A binder for this site had to cover a chemically mixed surface, where aromatic and aliphatic side chains on several helices lay beside arginines and acidic residues. Covering nonpolar groups generally helps proteins associate, but a polar group that loses its water needs a partner in return. The target was an RNA polymerase sigma-24 subunit of the ECF subfamily, from Dyadobacter, and the binder was a helical miniprotein of 63 residues. All structures and effects described here came from a computational model and remain unverified predictions.

Target sequence: MNRVDVRYREDELVMMLKANNRSAFEFLYDHYSAALYGVVLRIVREEECAADVLQDSFLKIWRNIGSYSAEKGTLFTWMLNIARNTAIDKLRVEAKIERNVVRLDLPGGIAHEVADGSNYALFEIDVKTWVGRLAPDRRMPIELVYLHGYTHEEAAKVLSIPLGTLKSRVRKGLQELRSVFSTPEIQLKIA

Starting binder sequence: MSKEKRKLYTLFFRLANDLYDVMEGNIEELKEMLEFFAKMSKSKEFAEISKLFVKIKKEEQKQ

Folding the sequences together gives this model.
Amino acid sequence: MNRVDVRYREDELVMMLKANNRSAFEFLYDHYSAALYGVVLRIVREEECAADVLQDSFLKIWRNIGSYSAEKGTLFTWMLNIARNTAIDKLRVEAKIERNVVRLDLPGGIAHEVADGSNYALFEIDVKTWVGRLAPDRRMPIELVYLHGYTHEEAAKVLSIPLGTLKSRVRKGLQELRSVFSTPEIQLKIA
Amino acid sequence: MSKEKRKLYTLFFRLANDLYDVMEGNIEELKEMLEFFAKMSKSKEFAEISKLFVKIKKEEQKQ
């Protein structure tokens, strides 16, 4: 039985947010933080910076919800724009301080910590089987980047190949996964 | 958002972005493939992020 309240949640949520309702703010964060994080992460490219920008974005949303109206677009679009602009402003500030933070070499090993166990349950069962169908020179690049969380640069260093070669192998690997997805075997499982 | 959840979402958004690029922006094909990944992974988080990613890309294409 489908619920009808999905069609009316945005209007009610906006009204509660404008009234400073704490439960509405918790709902907003719980349901929208992932999307805003994804938009911010694409722009600033670093996890810790993205987390800071996400927090700032929600503070701005809270402070400015009183001026939101449906004429400005959906609540989602309005929030995406705030998050995007906050991330861009963060980059502009960092660009003006460019000589210090972005250029400092930090010791390697961050990818090893990311790879050490945050994701194994997701990728162990069916994804390993699927990745196993890839040609060998594409299998390891895909595993390093998507199962173990290495950046392209880090994966290239681990495999001792040029960055351009690593990027090409990742792209070809994803194209092969796309082809496997289109096979009758997989399409029957989806049905 | 916990540090573990951020790492997971970072991987999920990276995978979704890279598949989107491989599919040359074909959102409908991407949606089907992400739904398949979500079903096979049995991850509620990936299913949620997949739906959000598709929504974001549709919104961006309107602009």
């Amino acid at each position: 039985m489908n619920r009808v309240d999905v069609r009316y949640r945005e209007d009610e949520l906006v009204m509660m947010l404008k009234a400073n309702n704490r439960s509405a703010f918790e709902f907003l964060y719980d349901h929208y933080s992932a999307a805003l994080y994804g938009v911010v992460l694409r722009i600033v490219r670093e996890e810790e910076c993205a987390a800071d920008v996400l927090q700032d974005s929600f503070l701005k949303i809270w402070r400015n919800i009183g001026s939101y109206s449906a004429e400005k677009g959906t609540l989602f679009t309005w929030m995406l724009n705030i998050a995007r602009n906050t991330a861009i402003d963060k980059l502009r500030v960092e660009a003006k301080i460019e000589r210090n933070v972005v250029r400092l070499d930090l010791p390697g090993g961050i990818a090893h910590e990311v790879a050490d166990g945050s994701n194994y349950a997701l990728f162990e069962i069916d994804v390993k089987t699927w990745v196993g169908r890839l040609a060998p020179d594409r299998r390891m690049p895909i595993e390093l980047v998507y199962l173990h969380g290495y950046t392209h640069e880090e994966a290239a260093k681990v495999l001792s190949i040029p960055l351009g070669t690593l990027k090409s192998r990742v792209r070809k690997g994803l194209q092969e996964l796309r082809s496997v997805f289109s096979t009758p075997e997989i399409q029957l499982k989806i049905a | 958002m916990s540090k573990e959840k951020r790492k997971l979402y970072t991987l999920f958004f990276r995978l979704a972005n890279d598949l989107y690029d491989v599919m040359e922006g074909n959102i409908e094909e991407l949606k089907e493939m992400l739904e398949f990944f979500a079903k096979m992974s049995k991850s509620k988080e990936f299913a949620e992020i997949s739906k959000l990613f598709v929504k974001i890309k549709k919104e961006e294409q309107k602009q």

In the starting model, the binder's first helix ran from the target's Tyr37 past Tyr146 to Leu174. Its second helix lay against the target's Trp130, Arg178 and Phe181, and its third reached Phe76 and Arg84. Each candidate was compared with the working design, meaning the best binder found up to that point.

The first candidate changed the binder's Phe36 to Asp, and it underperformed in silico. This second-helix ring had rested against the target's Trp130, Phe181, Ile186 and Ile190. With aspartate there, the model could not place the binder reliably, perhaps because a negative charge was costly among such nonpolar neighbors. The starting sequence remained the working design.

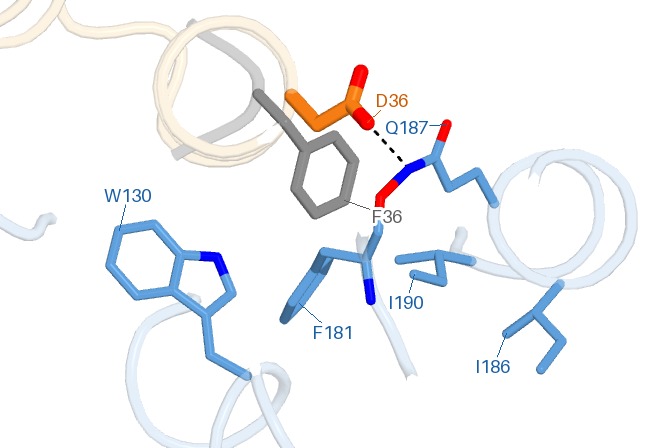
Phe36 to Asp near the target's Trp130, Phe181, Ile186 and Ile190, with the old side chain in gray, the new one in orange and target residues in blue. Dashes in these pictures mark polar contacts in a single prediction; some don't hold up in repeat predictions, and the text doesn't count them.

Changing Val22 to Asp in the first helix made predicted binding much weaker. The valine had touched the target's Leu174 and Gln175, while its backbone formed a hydrogen bond with Arg178. No dependable arrangement emerged for the variant, suggesting that a nearby arginine could not compensate for putting a charge against leucine.

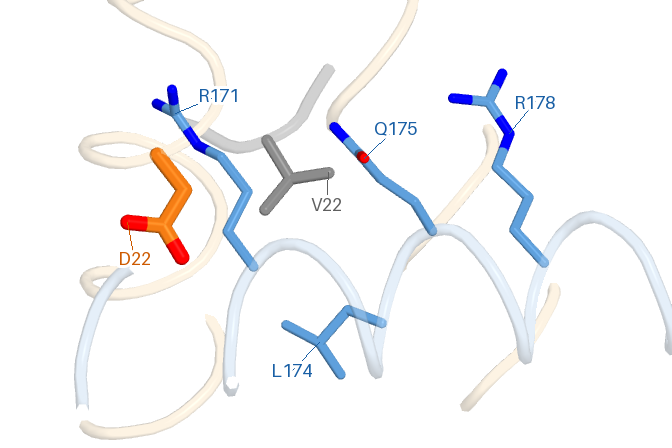
Val22 to Asp beside the target's Leu174, Gln175 and Arg178.

For Glu29 to Arg, in the second helix, the predicted effect was strongly negative. The glutamate had formed a salt bridge with the target's Arg178. Reversing its charge probably turned attraction into repulsion, and the placement of the binder became uncertain.

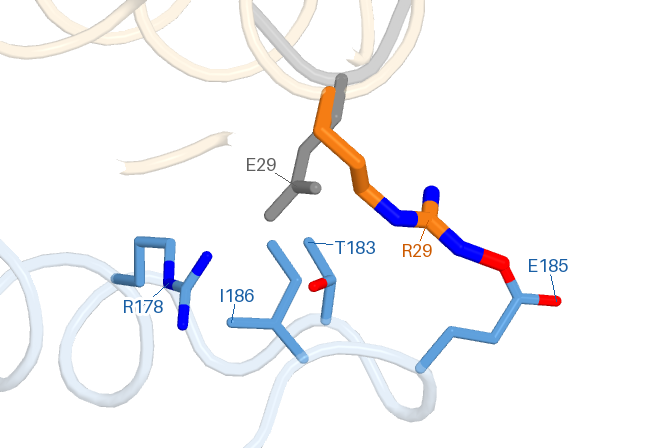
Glu29 to Arg with the target's Arg178, Glu185 and Ile186.

A candidate combining Met23 to Ser with Phe36 to Asn outperformed the working design in silico by a wide margin. Met23 had leaned on the target's Arg178, which serine only grazed. Asn36 gave up most of the ring's nonpolar contacts but stayed against the target's Phe181 and formed a hydrogen bond to its backbone. Elsewhere, the binder's Thr10 gained a hydrogen bond to the target's Glu47, and its Arg14 gained one to the backbone of Val145.

Position 36 therefore did not require a ring. Asparagine resembles aspartate in size but is neutral and can donate hydrogen bonds, which might explain their different fates, although the serine could also have been responsible. Both changes entered the working design.

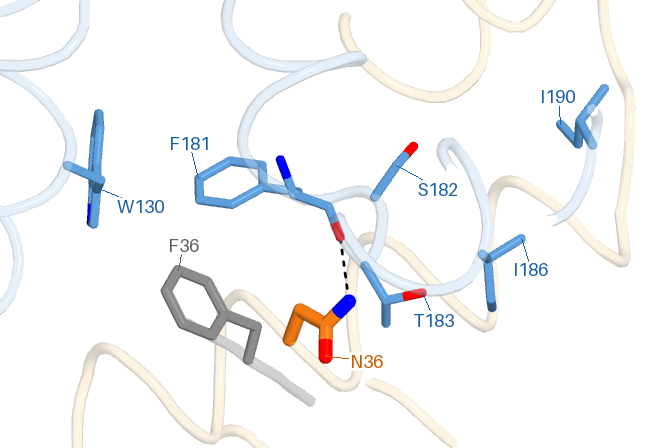
Phe36 to Asn among the target's Trp130, Phe181, Ser182 and Ile186.

Predicted binding was far weaker when Phe13 to Leu was paired with Asp18 to Glu. In the first helix, Phe13 had covered the target's Ala34, Ala35 and Gly38, small residues that leave room for a ring. Asp18 had hydrogen-bonded to the target's Tyr146 and touched Leu174. Less coverage or a longer acidic side chain might have done the damage, but without a trustworthy model of the complex the cause stayed open.

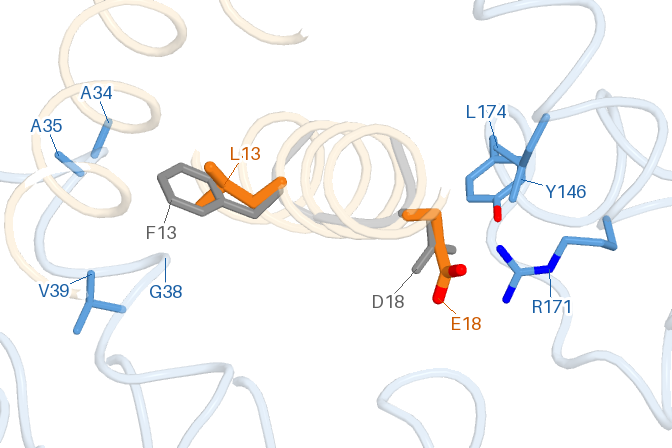
Phe13 to Leu and Asp18 to Glu, overlaid on the earlier pose, with the target's Ala34, Ala35, Gly38, Tyr146 and Leu174.

The change of Leu15 to Asp also underperformed badly in silico. This first-helix leucine had lain against the target's Tyr146, and the variant found no well-defined position on the target. Aspartate presumably could not reproduce the leucine's nonpolar fit against the ring.

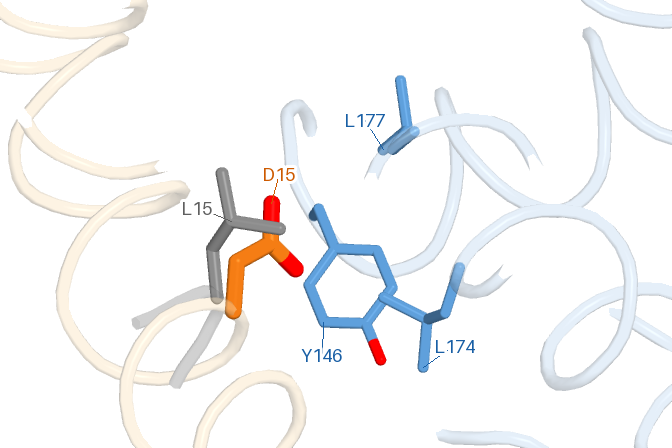
Leu15 to Asp, overlaid on the earlier pose, near the target's Tyr146, Leu174 and Leu177.

Replacing Leu19 with Tyr had a large negative predicted effect. Leucine had contacted the target's Phe181, whereas tyrosine lay against Arg178. The binder's Asp21 gained a salt bridge with the target's Arg42, but its Thr10 lost the hydrogen bond to Glu47 and its Met33 lost touch with Arg178. The larger side chain may have disturbed the seating of both helices.

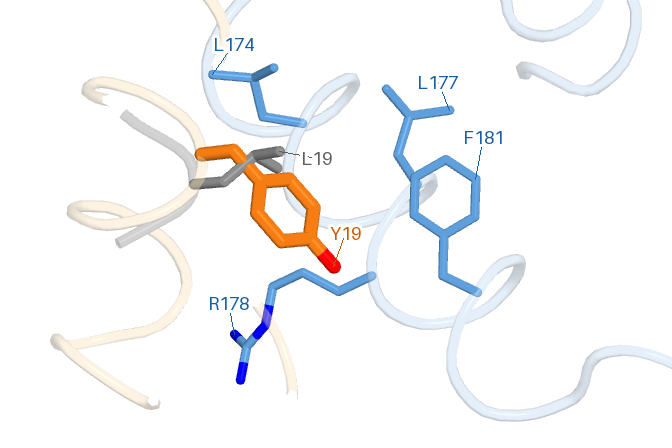
Leu19 to Tyr among the target's Leu174, Leu177, Arg178 and Phe181.

With Arg14 to Tyr and Glu48 to Thr together, predicted binding fell sharply. Arg14 had reached from the first helix to form hydrogen bonds with the target's backbone at Val145 and Tyr150, while tyrosine merely brushed Leu41, Ile110 and Tyr146. In the third helix, Glu48 had lacked a consistent partner, and threonine met the target's His31. The lost hydrogen bonds were a plausible cause, though neither change was tried alone.

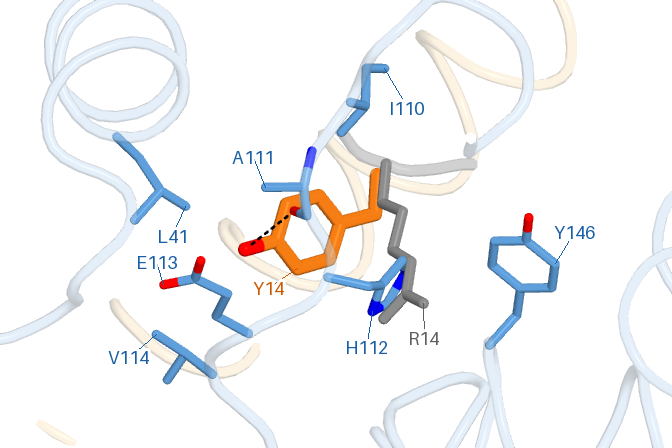
Arg14 to Tyr near the target's Leu41, Ile110 and Tyr146.

The next candidate carried Leu15 to Phe and Glu60 to Asp, and it greatly underperformed in silico. Phenylalanine kept the contact with the target's Tyr146 and added Leu174 and Leu177, but the shorter acid in the third helix lost the salt bridge to Arg84. The binder also shifted, pulling its Met1 away from the target's Tyr29, Ser33 and Tyr37. Extra contacts at one position were thus no guarantee of a better complex.

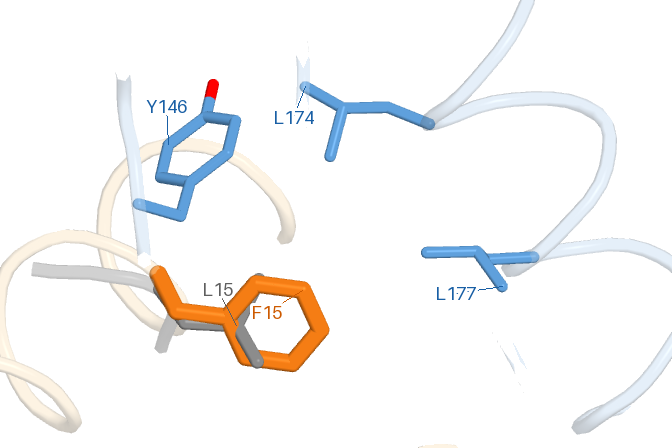
Leu15 to Phe, with the old binder overlaid on the new pose, beside the target's Tyr146, Leu174 and Leu177.

Changing Asp18 to Leu made predicted binding stronger. Leucine surrendered the aspartate's hydrogen bond to the target's Tyr146 but stayed against that ring and reached Leu177. The binder settled into a different position, with its Leu8 and Phe12 on the target's Tyr120 and its Leu11 on Glu124, while its Arg14 lost both earlier backbone hydrogen bonds. Removing a charge from nonpolar surroundings apparently outweighed these losses, and the candidate became the working design.

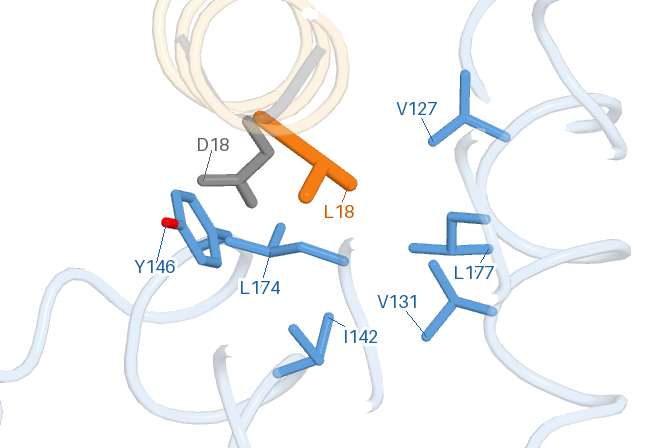
Asp18 to Leu, with the old binder overlaid on the new pose, among the target's Val127, Ile142, Tyr146 and Leu177.

When Leu18 to Gln was combined with Leu52 to Met, the predicted effect was heavily negative. Leu18 had sat against the target's Tyr146 and Leu177, and Leu52, in the third helix, against Tyr32, Ala35 and Phe76. The variant could not be positioned with any certainty. This agreed with a nonpolar preference at position 18, although the methionine may have contributed.

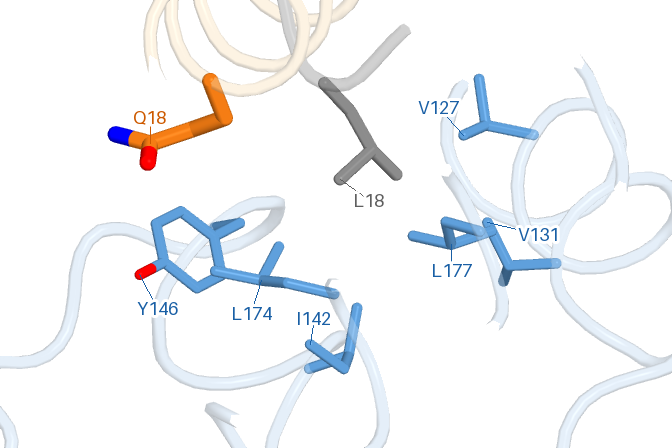
Leu18 to Gln among the target's Val127, Ile142, Tyr146 and Leu177.

Phe46 to Leu left predicted binding essentially unchanged. The third-helix ring had touched the target's Tyr120 and Phe123, and leucine kept no lasting contact. New contacts from the binder's Phe37 to the target's Trp130 and Phe181 may have offset that loss. The working design kept its phenylalanine.

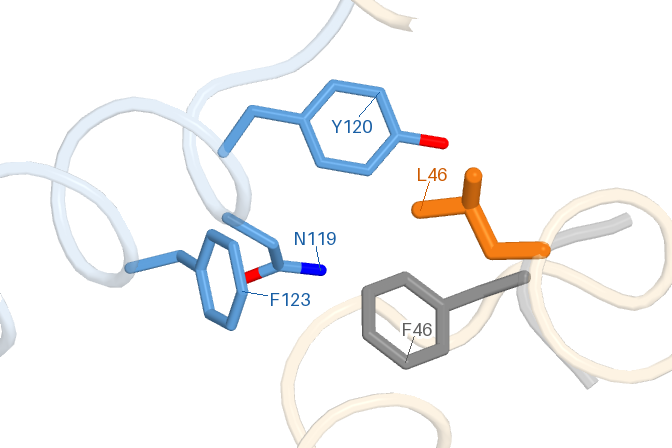
Phe46 to Leu near the target's Asn119, Tyr120 and Phe123.

The pair Glu48 to Lys and Leu52 to Phe performed about as well in silico as the working design. Glu48 had by now formed a salt bridge with the target's Arg7, whereas lysine only skimmed Asp30 and His31. Phenylalanine retained the leucine's partners and added the target's His31. Both changes might have been harmless, or they might have cancelled, and neither was kept.

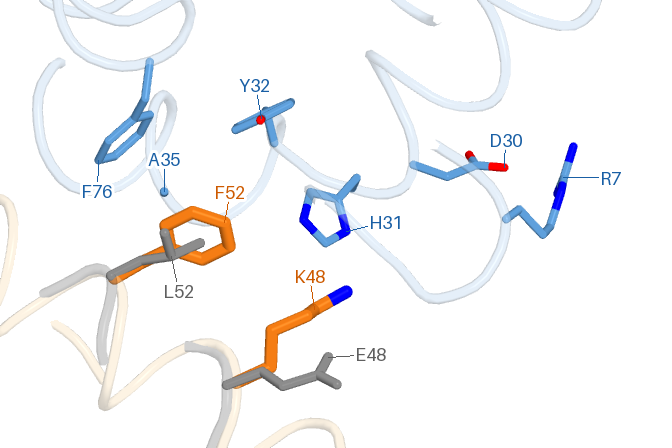
Glu48 to Lys and Leu52 to Phe with the target's Arg7, His31, Tyr32, Ala35 and Phe76.

For Leu8 to Met, the predicted effect was neutral. Both side chains lay against the target's Tyr120, so this first-helix position seemed to accept either nonpolar shape. Leucine stayed.

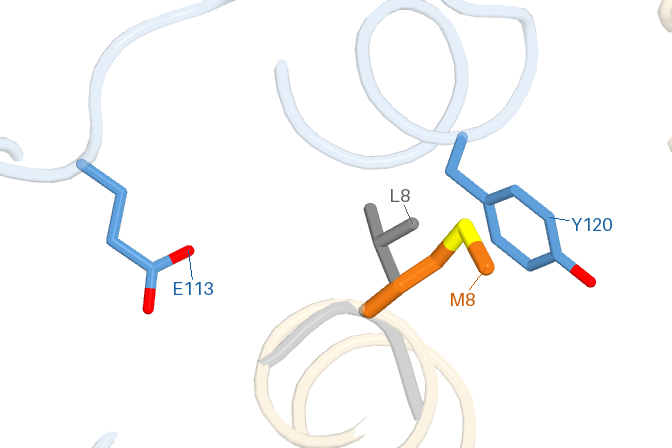
Leu8 to Met near the target's Glu113 and Tyr120.

Changing Lys44 to Tyr made no appreciable difference to predicted binding. Lysine, near the start of the third helix, had placed a positive charge close to the target's Arg7, and tyrosine replaced that pairing with a hydrogen bond. The tidier chemistry perhaps counted for little because Arg7 lay in a loop, and the change was not carried forward.

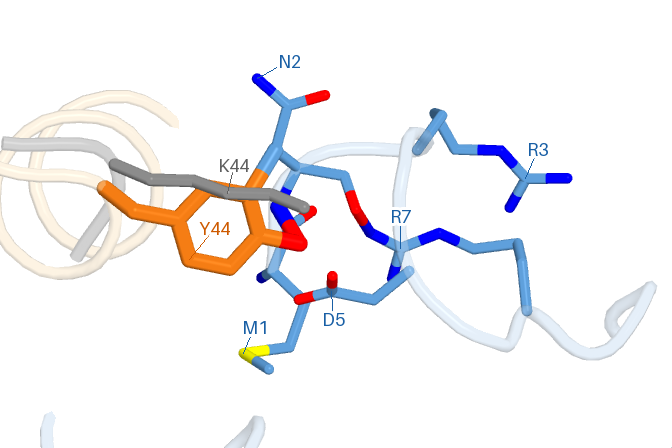
Lys44 to Tyr beside the target's Arg3, Asp5 and Arg7.

Val22 to Arg severely underperformed in silico. In the working design, valine nestled among the target's Leu174, Leu177, Arg178 and Phe181. Arginine found no stable partner, and the binder moved, taking its Leu8 and Phe12 off the target's Tyr120. Together with the earlier aspartate, this suggested that the position suited a compact nonpolar group better than a charge of either sign.

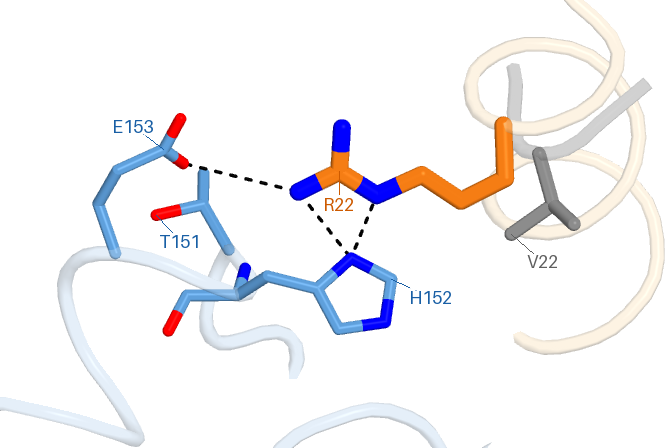
Val22 to Arg, with the old binder overlaid on the new pose, near the target's Thr151, His152 and Glu153.

Combining Met1 to Tyr with Glu59 to His made predicted binding much weaker. At the binder's amino terminus, tyrosine exchanged the methionine's backbone hydrogen bond to the target's Tyr29 for hydrogen bonds to Ser33 and Ala34. In the third helix, histidine touched the target's Thr77 but lost the glutamate's salt bridge to Arg84. That loss may have mattered, although the two changes could not be separated.

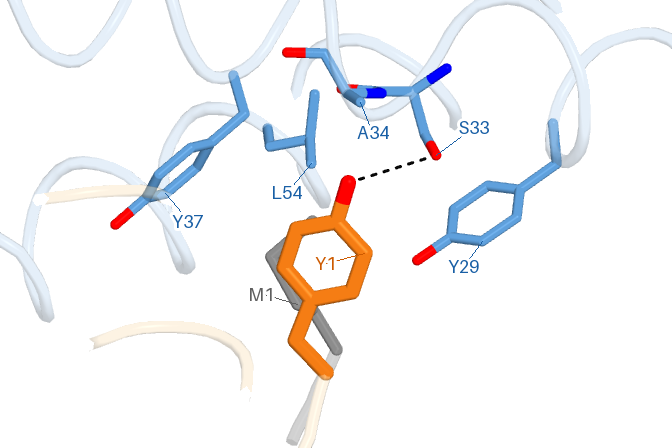
Met1 to Tyr among the target's Tyr29, Ser33, Ala34 and Tyr37.

The candidate with Tyr9 to Ala outperformed the working design in silico. Tyrosine had contacted the target's Ala34 and Tyr37 from the first helix, and alanine kept only Ala34. The binder's Met1 gained contacts with the target's Tyr29 and Ala34, and its Phe13 reached Val39, while its Thr10 lost a hydrogen bond to Tyr37. The contacts gave no clear explanation, but a small residue that favors helices may have let this end sit more comfortably. The change was kept.

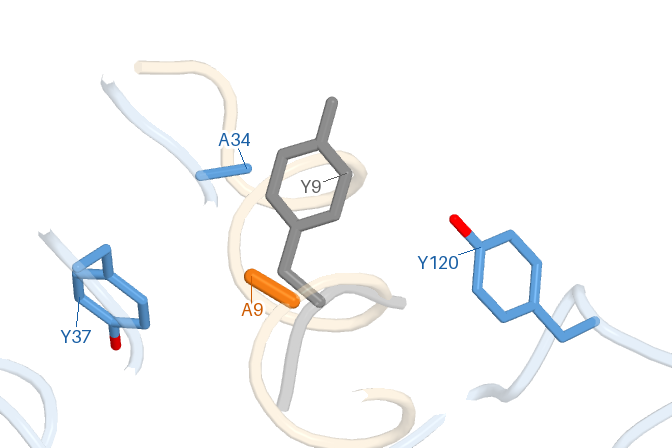
Tyr9 to Ala near the target's Ala34, Tyr37 and Tyr120.

That candidate was the best overall. It carried Tyr9 to Ala, Asp18 to Leu, Met23 to Ser and Phe36 to Asn, and its predicted binding was far stronger than that of the starting design, with a confidently modelled interface.

Final binder sequence: MSKEKRKLATLFFRLANLLYDVSEGNIEELKEMLENFAKMSKSKEFAEISKLFVKIKKEEQKQ

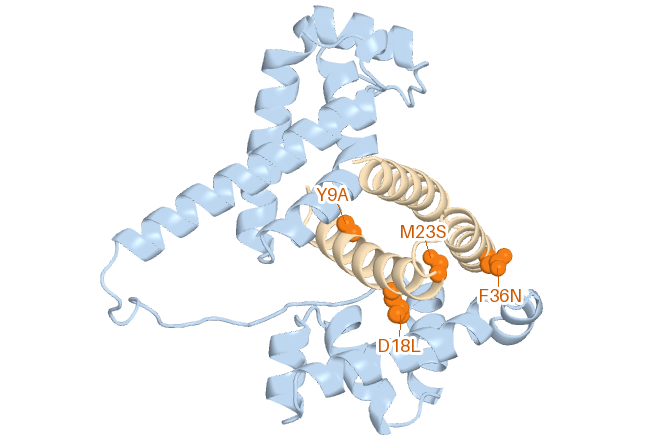
The whole final complex, with the target in pale blue, the binder in pale orange and side chains that differ from the start as orange spheres.

For this target, the predictions favored moderately sized nonpolar side chains along the binder's first helix. Leu15 ended against the target's Phe123 and Val127, while Leu18, Leu19 and Val22 together covered its Tyr146, Leu174, Leu177 and Phe181. Charges at positions 15, 18 and 22 were best avoided, as was tyrosine at 19, and alanine was preferred to tyrosine at 9. Serine at 23 and neutral asparagine at 36 were favored as a pair, whereas aspartate at 36 was disfavored.

Around this nonpolar stretch, the predictions favored an acid at binder position 29 facing the target's Arg178. On the less certain evidence of paired changes, they also supported keeping the binder's Glu59 and Glu60 opposite the target's Arg84, its Phe13 over Ala35 and Gly38, and its Arg14 within reach of the target's backbone. Positions 8, 44 and 46 tolerated the substitutions tried, so the main priorities were a close nonpolar fit along the first helix and acidic partners for the target's Arg178 and Arg84.